Q: Methionine recurs along one helix of the site in question, giving it a run of flexible, oily side chains with acidic residues near either end. The target is a response regulatory domain-containing protein, and the binder is a helical minibinder of 64 residues.

Target sequence: MSVRTDEEISLPKVFLVEDETMLAMLMEMMLEDLGFATAYHASTLGEGIEYARNGDYDLAILDINIIGGNSFPIAAEIAHRGIPFMFCSGYGRLGIPEAWVDQRCVAKPFSARQLDDALAELLQA

Starting binder: PTPKEARKMELYQDLGMAQAFGADDADAEAKSTSGIDRRRRRNLKKRYDVLIFMLIAEIERVKA

In silico complex, binder last:
Amino acid sequence: MSVRTDEEISLPKVFLVEDETMLAMLMEMMLEDLGFATAYHASTLGEGIEYARNGDYDLAILDINIIGGNSFPIAAEIAHRGIPFMFCSGYGRLGIPEAWVDQRCVAKPFSARQLDDALAELLQA
Amino acid sequence: PTPKEARKMELYQDLGMAQAFGADDADAEAKSTSGIDRRRRRNLKKRYDVLIFMLIAEIERVKA
């Protein structure tokens, strides 16, 4: 009977990097709707780097352009830890350097289905 | 694009996403067989509607 007692079943925790407040709110709502939790929301490059290094999260979604520059230094910290992540961009893959050419990028605007599919694929990797 | 044009384009993309997600949530509510799930989805739809209103207002404030 104990086989039905789940250990700490928790939603996958997403580290979100997005500097636009309204989009950040939308993303948190979409993640909740899809069965994810937001571990942390960083709105600046420095804040993002700090959490990328020290935070507790299962995956990340990084807007490419943010206050303070771009999110590539944040991506580097996440990759160093071996945690999966993807980019989110209104310009598709424009401006993604060769170092990140293999990283998943979801182009805005995207649907709930597109986001869910991307997150599922990211967790399988 | 100018900073204002880029800002407006981002807001339109956000609006499109909020509208699409709100529509998907409403469809899922209609198909749901769980009363708890239907209430959760109705509450999310209200939040999407508020965000859509805020986005439209912000778009109107941003001029090229």

What kind of evidence is there for comparing designs?

A: Every structure and binding outcome here is computed, and none comes from a laboratory measurement. Each design is made from the best one so far, the incumbent, and judged against it.

Q: The starting binder has no reliable placement on the target, so its contacts are unknown. Is M17R/E58D, with one edit in each helix, predicted to bind worse?

A: Yes, worse. This design cannot be placed reliably either, so contacts offer no explanation, and the effects of the two edits cannot be separated.

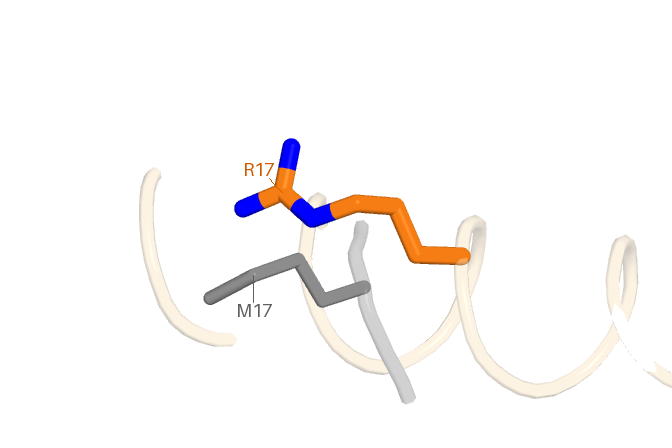
M17R, with the old binder laid onto the new pose, the old side chain gray and the new one orange; target residues, blue in close-ups, are too distant to be drawn here. The close-ups each come from a single predicted structure, whose polar contacts are dashed; some don't hold up in repeat predictions, and the text doesn't count them.

Q: Estimate whether R47A, in the binder's second helix, improves, impairs or maintains binding.

A: Arg47 has no assignable partner in the starting design, and the edit likely impairs binding. Alanine removes a long, positively charged side chain, but the pose remains too uncertain to show what is lost.

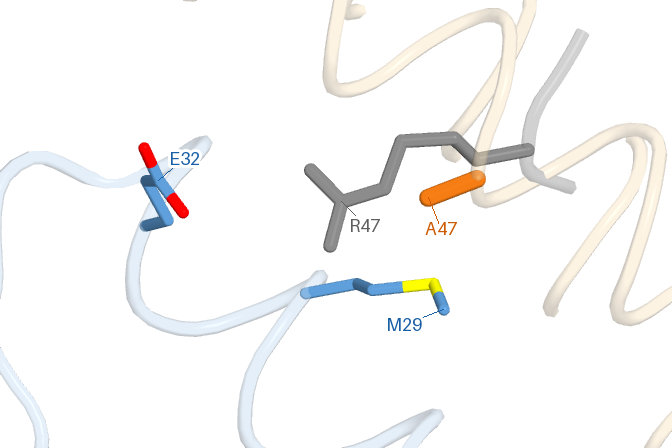
R47A, shown with target Met29 and Glu32.

Q: E10K/L11R puts positive charges in the first helix, replacing residues whose contacts are also unknown. Does it strengthen predicted binding?

A: No, binding is expected to weaken, and the starting design remains the incumbent. There is still no dependable pose from which to read a cause.

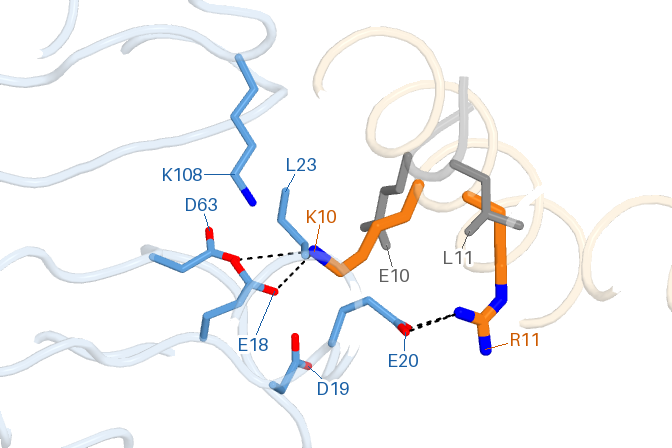
E10K/L11R, with target residues including Glu18, Asp19, Glu20 and Lys108.

Q: Binder Asp14, also in the first helix, has no known partner. In your view, does D14I make the binder stick better?

A: Yes, predicted binding improves greatly, and this design becomes the incumbent. The binder now takes a well-defined position, with Ile14 against target Glu20 and Leu23. Aspartate there would probably repel the glutamate and be costly to bury, whereas isoleucine can cover both the leucine and the carbon stem of the glutamate.

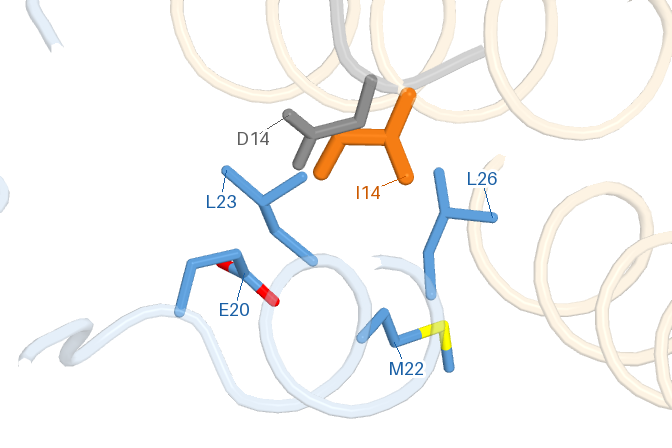
D14I, shown with target Glu20, Met22, Leu23 and Leu26.

Q: With Ile14 in place, binder Met17 in the first helix rests against target Leu26, Pro109 and Phe110. Is M17R alone predicted to bind worse than the incumbent?

A: Yes, far worse, and the pose becomes uncertain. Those target residues form a nonpolar patch, which probably gives arginine nothing to compensate for taking its charge out of water.

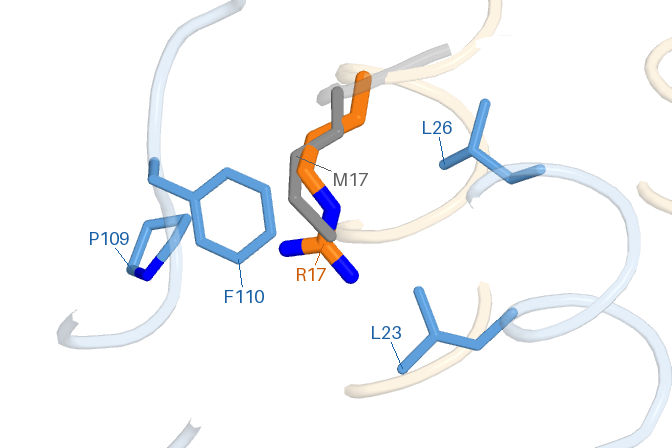
M17R, shown with target Leu23, Leu26, Pro109 and Phe110.

Q: M17F replaces the same methionine, on the same patch, with a nonpolar ring. Estimate whether that helps, hurts or preserves binding.

A: It likely hurts a great deal, and again the binder has no reliable placement. Being hydrophobic is apparently not enough. Methionine is slender and can bend to fit a space that may exclude a rigid ring.

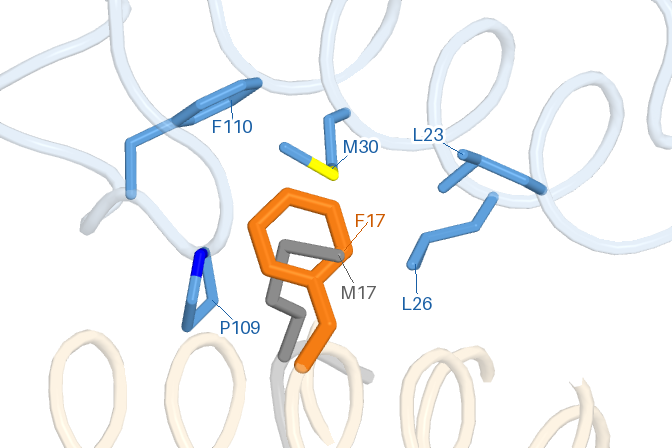
M17F, shown with target Leu23, Leu26, Met30, Pro109 and Phe110.

Q: In the incumbent's second helix, Arg47 lies along target Met29 and forms a salt bridge with target Glu32. Does R47F strengthen binding?

A: No, predicted binding gets much weaker, with no trustworthy pose. Arginine seems to do two jobs, offering its carbon chain to the methionine and its charged tip to the glutamate. Phenylalanine cannot supply the charge, and neither can the alanine tried earlier.

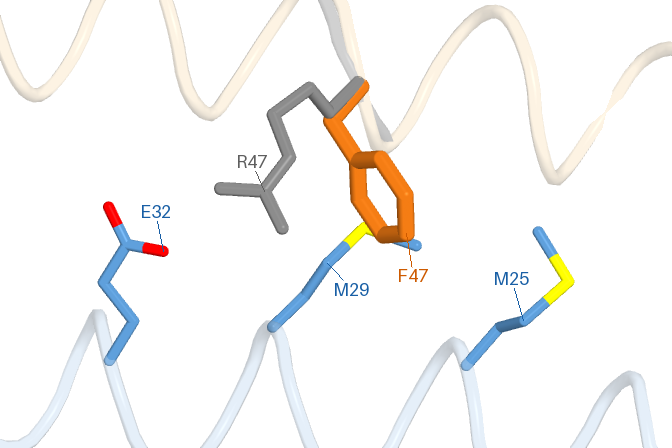
R47F, with the variant laid onto the earlier design's pose beside target Met25, Met29 and Glu32.

Q: One turn along, binder Leu51 sits among target Met22, Met25, Leu26 and Met29. Would you expect L51W to make the binder hold more tightly?

A: No, predicted binding stays roughly where it was, so leucine is kept. Tryptophan meets the same residues and adds a hydrogen bond to the backbone of target Met22. Elsewhere contacts are both gained and lost, with binder Phe21 trading target Ser111 and Ala112 for Leu26 and Met29. The flexible methionines may make room for the larger ring without any net benefit.

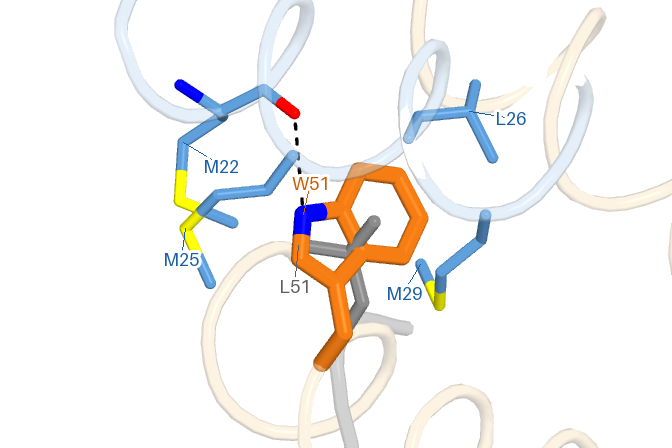
L51W, shown with target Met22, Met25, Leu26 and Met29.

Q: Binder Ile14 contacts target Glu20 and Leu23, while binder Leu44, in the second helix, contacts target Glu32 and Asp33. Is I14M/L44S worse than the incumbent?

A: Yes, it is predicted to be far worse, and the binder loses its defined position. Methionine lacks isoleucine's branched shape, while serine is small, polar and less favorable in a helix than leucine. Either edit, or both, could be responsible.

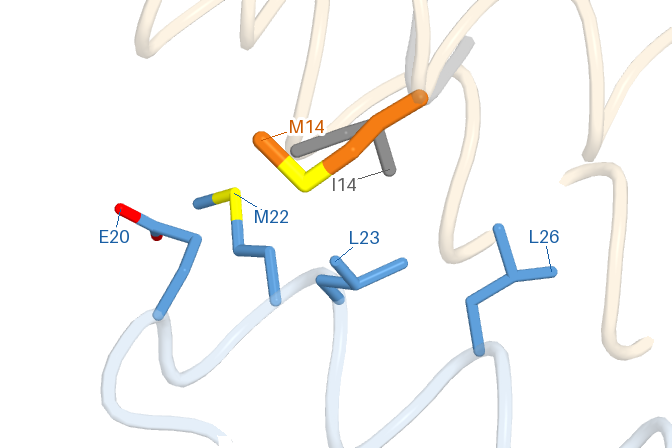
I14M, shown with target Glu20, Met22, Leu23 and Leu26.

Q: Estimate whether F21N/L51Q improves, impairs or maintains binding.

A: Phe21, in the binder's first helix, touches target Met30, Ser111 and Ala112, and binder Leu51 occupies the methionine cluster around target Leu26. Replacing both likely impairs binding severely. No dependable pose remains, plausibly because polar amides are poor partners for so oily a surface, though the cost of each edit is unknown.

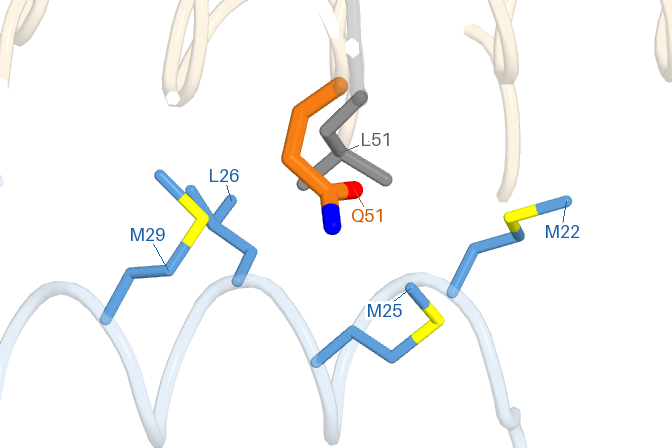
L51Q, shown with target Met22, Met25, Leu26 and Met29.

Q: Binder Arg41, in the second helix, makes a salt bridge with target Asp33. Does R41A strengthen binding?

A: No, computed binding gets weaker. Alanine has no lasting contact with the target, and binder Leu51 also loses touch with target Met22. The charge pair probably helps seat the second helix.

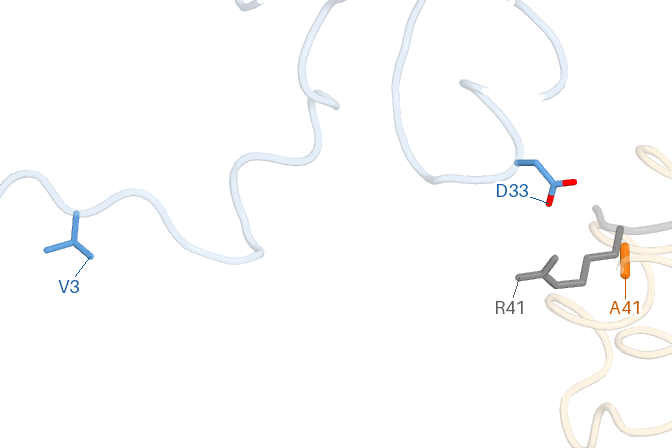
R41A, shown with target Val3 and Asp33.

Q: Binder Tyr48, on that same helix, leans on target Leu26 and Met29. What is your view of Y48V: does the binder stick better?

A: Yes, predicted binding improves by a wide margin, and Y48V joins D14I in the incumbent. Valine itself only grazes target Met29. However, binder Met17 now reaches target Leu23, and binder Phe21 gains target Leu26 and Met29 while leaving Ser111. The bulky tyrosine may keep the first helix from settling in. Similar gains accompany L51W without benefit, so these contacts are unlikely to be the whole explanation.

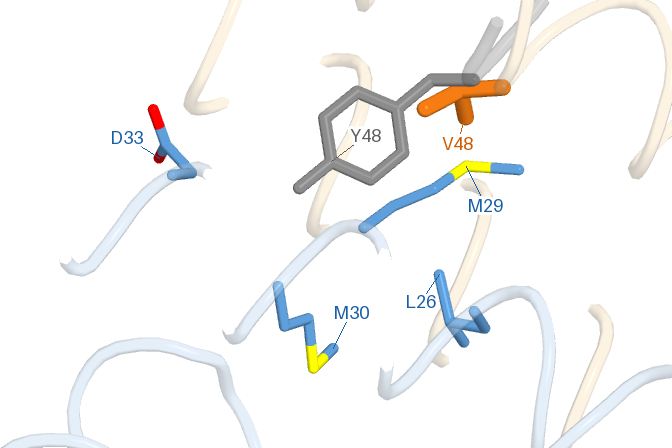
Y48V, shown with target Leu26, Met29, Met30 and Asp33.

Q: Neither Lys8 in the binder's first helix nor Phe53 in its second has a consistent contact with the target. Is K8L/F53G predicted to bind worse than the incumbent?

A: No, better, and both edits are carried forward. Neither new residue engages the target consistently, so the contacts do not explain the gain, and it cannot be assigned to one edit.

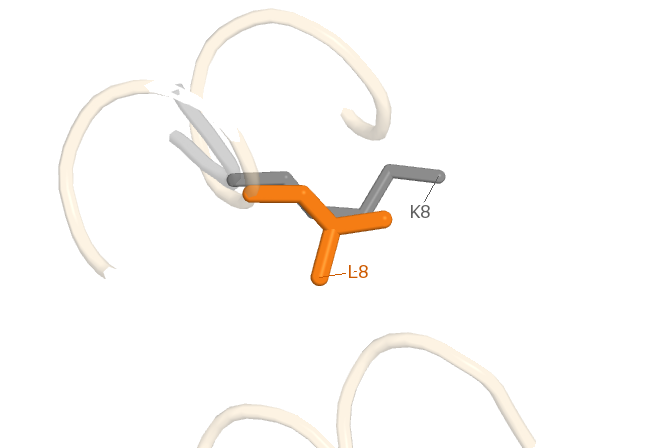
K8L, with no target residue near enough to be drawn.

Q: Estimate whether M54Y raises, lowers or maintains binding strength.

A: Met54, in the binder's second helix, lies against target Met22 and Met25. The edit likely maintains binding, and the incumbent stands. Tyrosine only brushes target Met22, which suggests that close packing at this position is not critical.

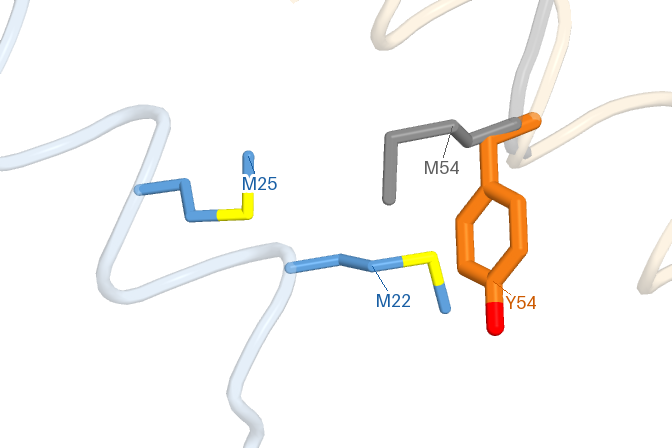
M54Y, shown with target Met22 and Met25.

Q: Early in the first helix, binder Arg7 forms a salt bridge with target Glu20. Does R7I strengthen binding?

A: No, modelled binding is much weaker. Isoleucine finds no steady partner, and binder Leu44 loses target Met29. Binder Glu10 is no longer close to the like charge of target Glu20, but any relief from that seems too small to replace the salt bridge.

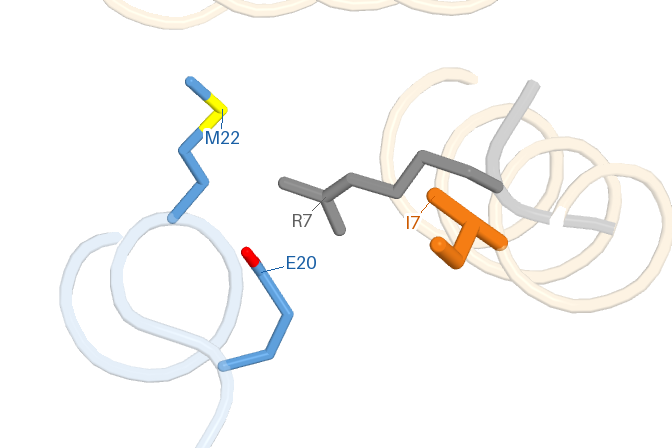
R7I, shown with target Glu20 and Met22.

Q: Returning to binder Arg41 and its salt bridge with target Asp33, do you expect R41Y to make the binder stick better?

A: No, it makes predicted binding worse. Tyrosine makes only glancing contact with the aspartate. Since both a small and a large neutral residue fall short here, the positive charge is probably what matters.

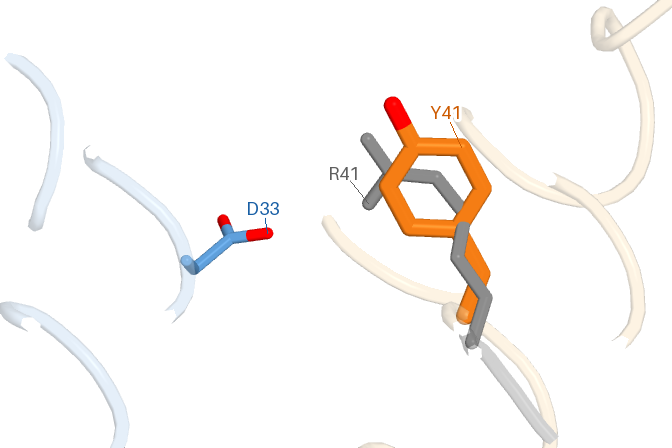
R41Y, shown with target Asp33.

Q: I14K puts a positive charge where binder Ile14 meets target Glu20 and Leu23. Is that design worse than the incumbent?

A: Yes, it is predicted to be far worse. Yet lysine touches both residues and adds a salt bridge to Glu20, while binder Glu10 and Asp25 no longer sit close to target Glu20 and Asp33, respectively. The contacts alone do not explain the loss. Partly burying a charge beside leucine may cost more than the bridge repays, which would also fit the poor showing of aspartate here.

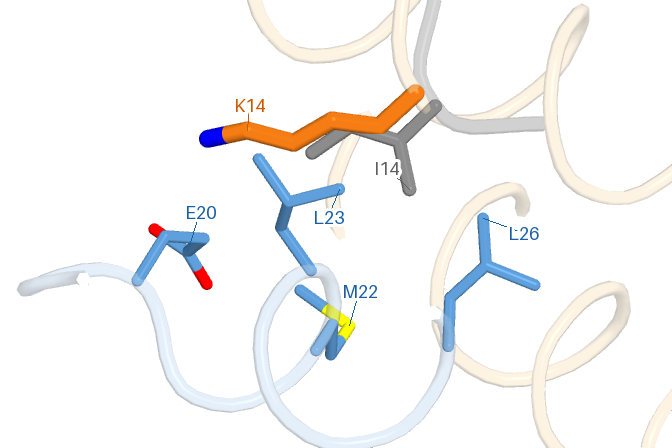
I14K, shown with target Glu20, Met22, Leu23 and Leu26.

Q: Estimate whether L44Y/E58V, both in the second helix, improves, impairs or maintains binding.

A: Binder Leu44 now touches target Met29 and Asp33, and binder Glu58 touches target Met22. The pair likely impairs binding greatly. Tyrosine contacts target Glu32 and Asp33 but misses Met29, while valine still reaches Met22. The ring may fit poorly, or valine may weaken the helix; this design cannot distinguish the two.

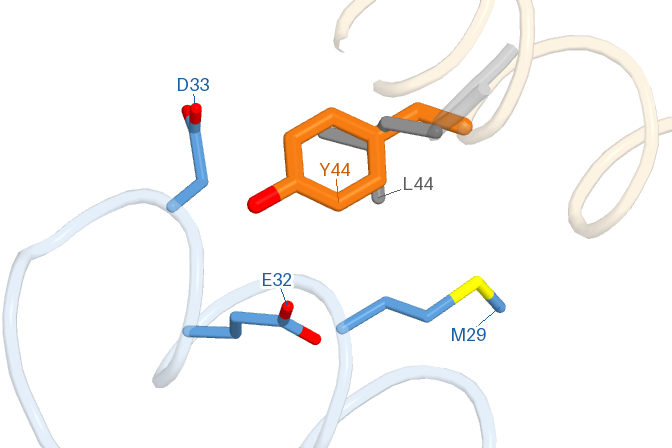
L44Y, shown with target Met29, Glu32 and Asp33.

Q: Which design comes out best overall?

A: The one carrying K8L/D14I/Y48V/F53G. It is predicted to bind far better than the start, and its interface is modelled with confidence.

Its sequence is: PTPKEARLMELYQILGMAQAFGADDADAEAKSTSGIDRRRRRNLKKRVDVLIGMLIAEIERVKA

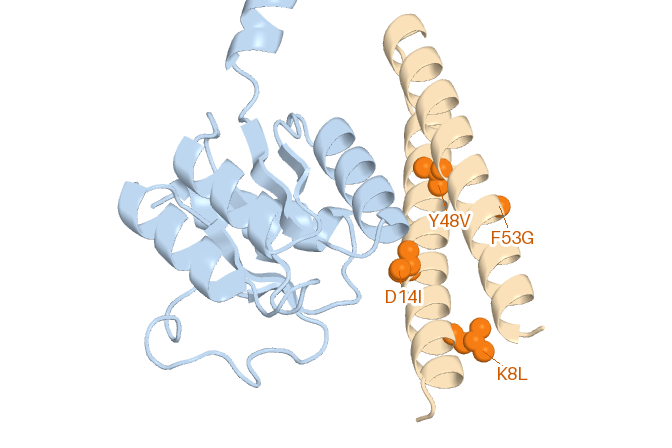
The whole final complex, with the target pale blue, the binder pale orange and the side chains that differ from the start as orange spheres.

Q: What does this target want from a binder?

A: The predictions favor a well-fitted nonpolar center. On the binder's first helix, that means Ile14 against target Leu23, flexible Met17 against target Leu26, Pro109 and Phe110, and probably Phe21 over target Met29 and Met30. On the second helix, position 51 takes leucine or tryptophan in the methionine cluster, position 54 tolerates tyrosine, and position 48 does much better with compact valine than with tyrosine.

Around that center, they favor positive charges facing the target's acids: binder Arg7 with target Glu20, binder Arg47 with target Glu32, and binder Arg41 with target Asp33. Binder Arg40 also pairs with that aspartate, though no design tests it.

They argue against removing the tested arginines, placing a charge at binder position 14 or 17, or putting a rigid ring at 17. Polar replacements at 21 and 51, and replacing Leu44, also look unfavorable, although that evidence comes only from paired edits.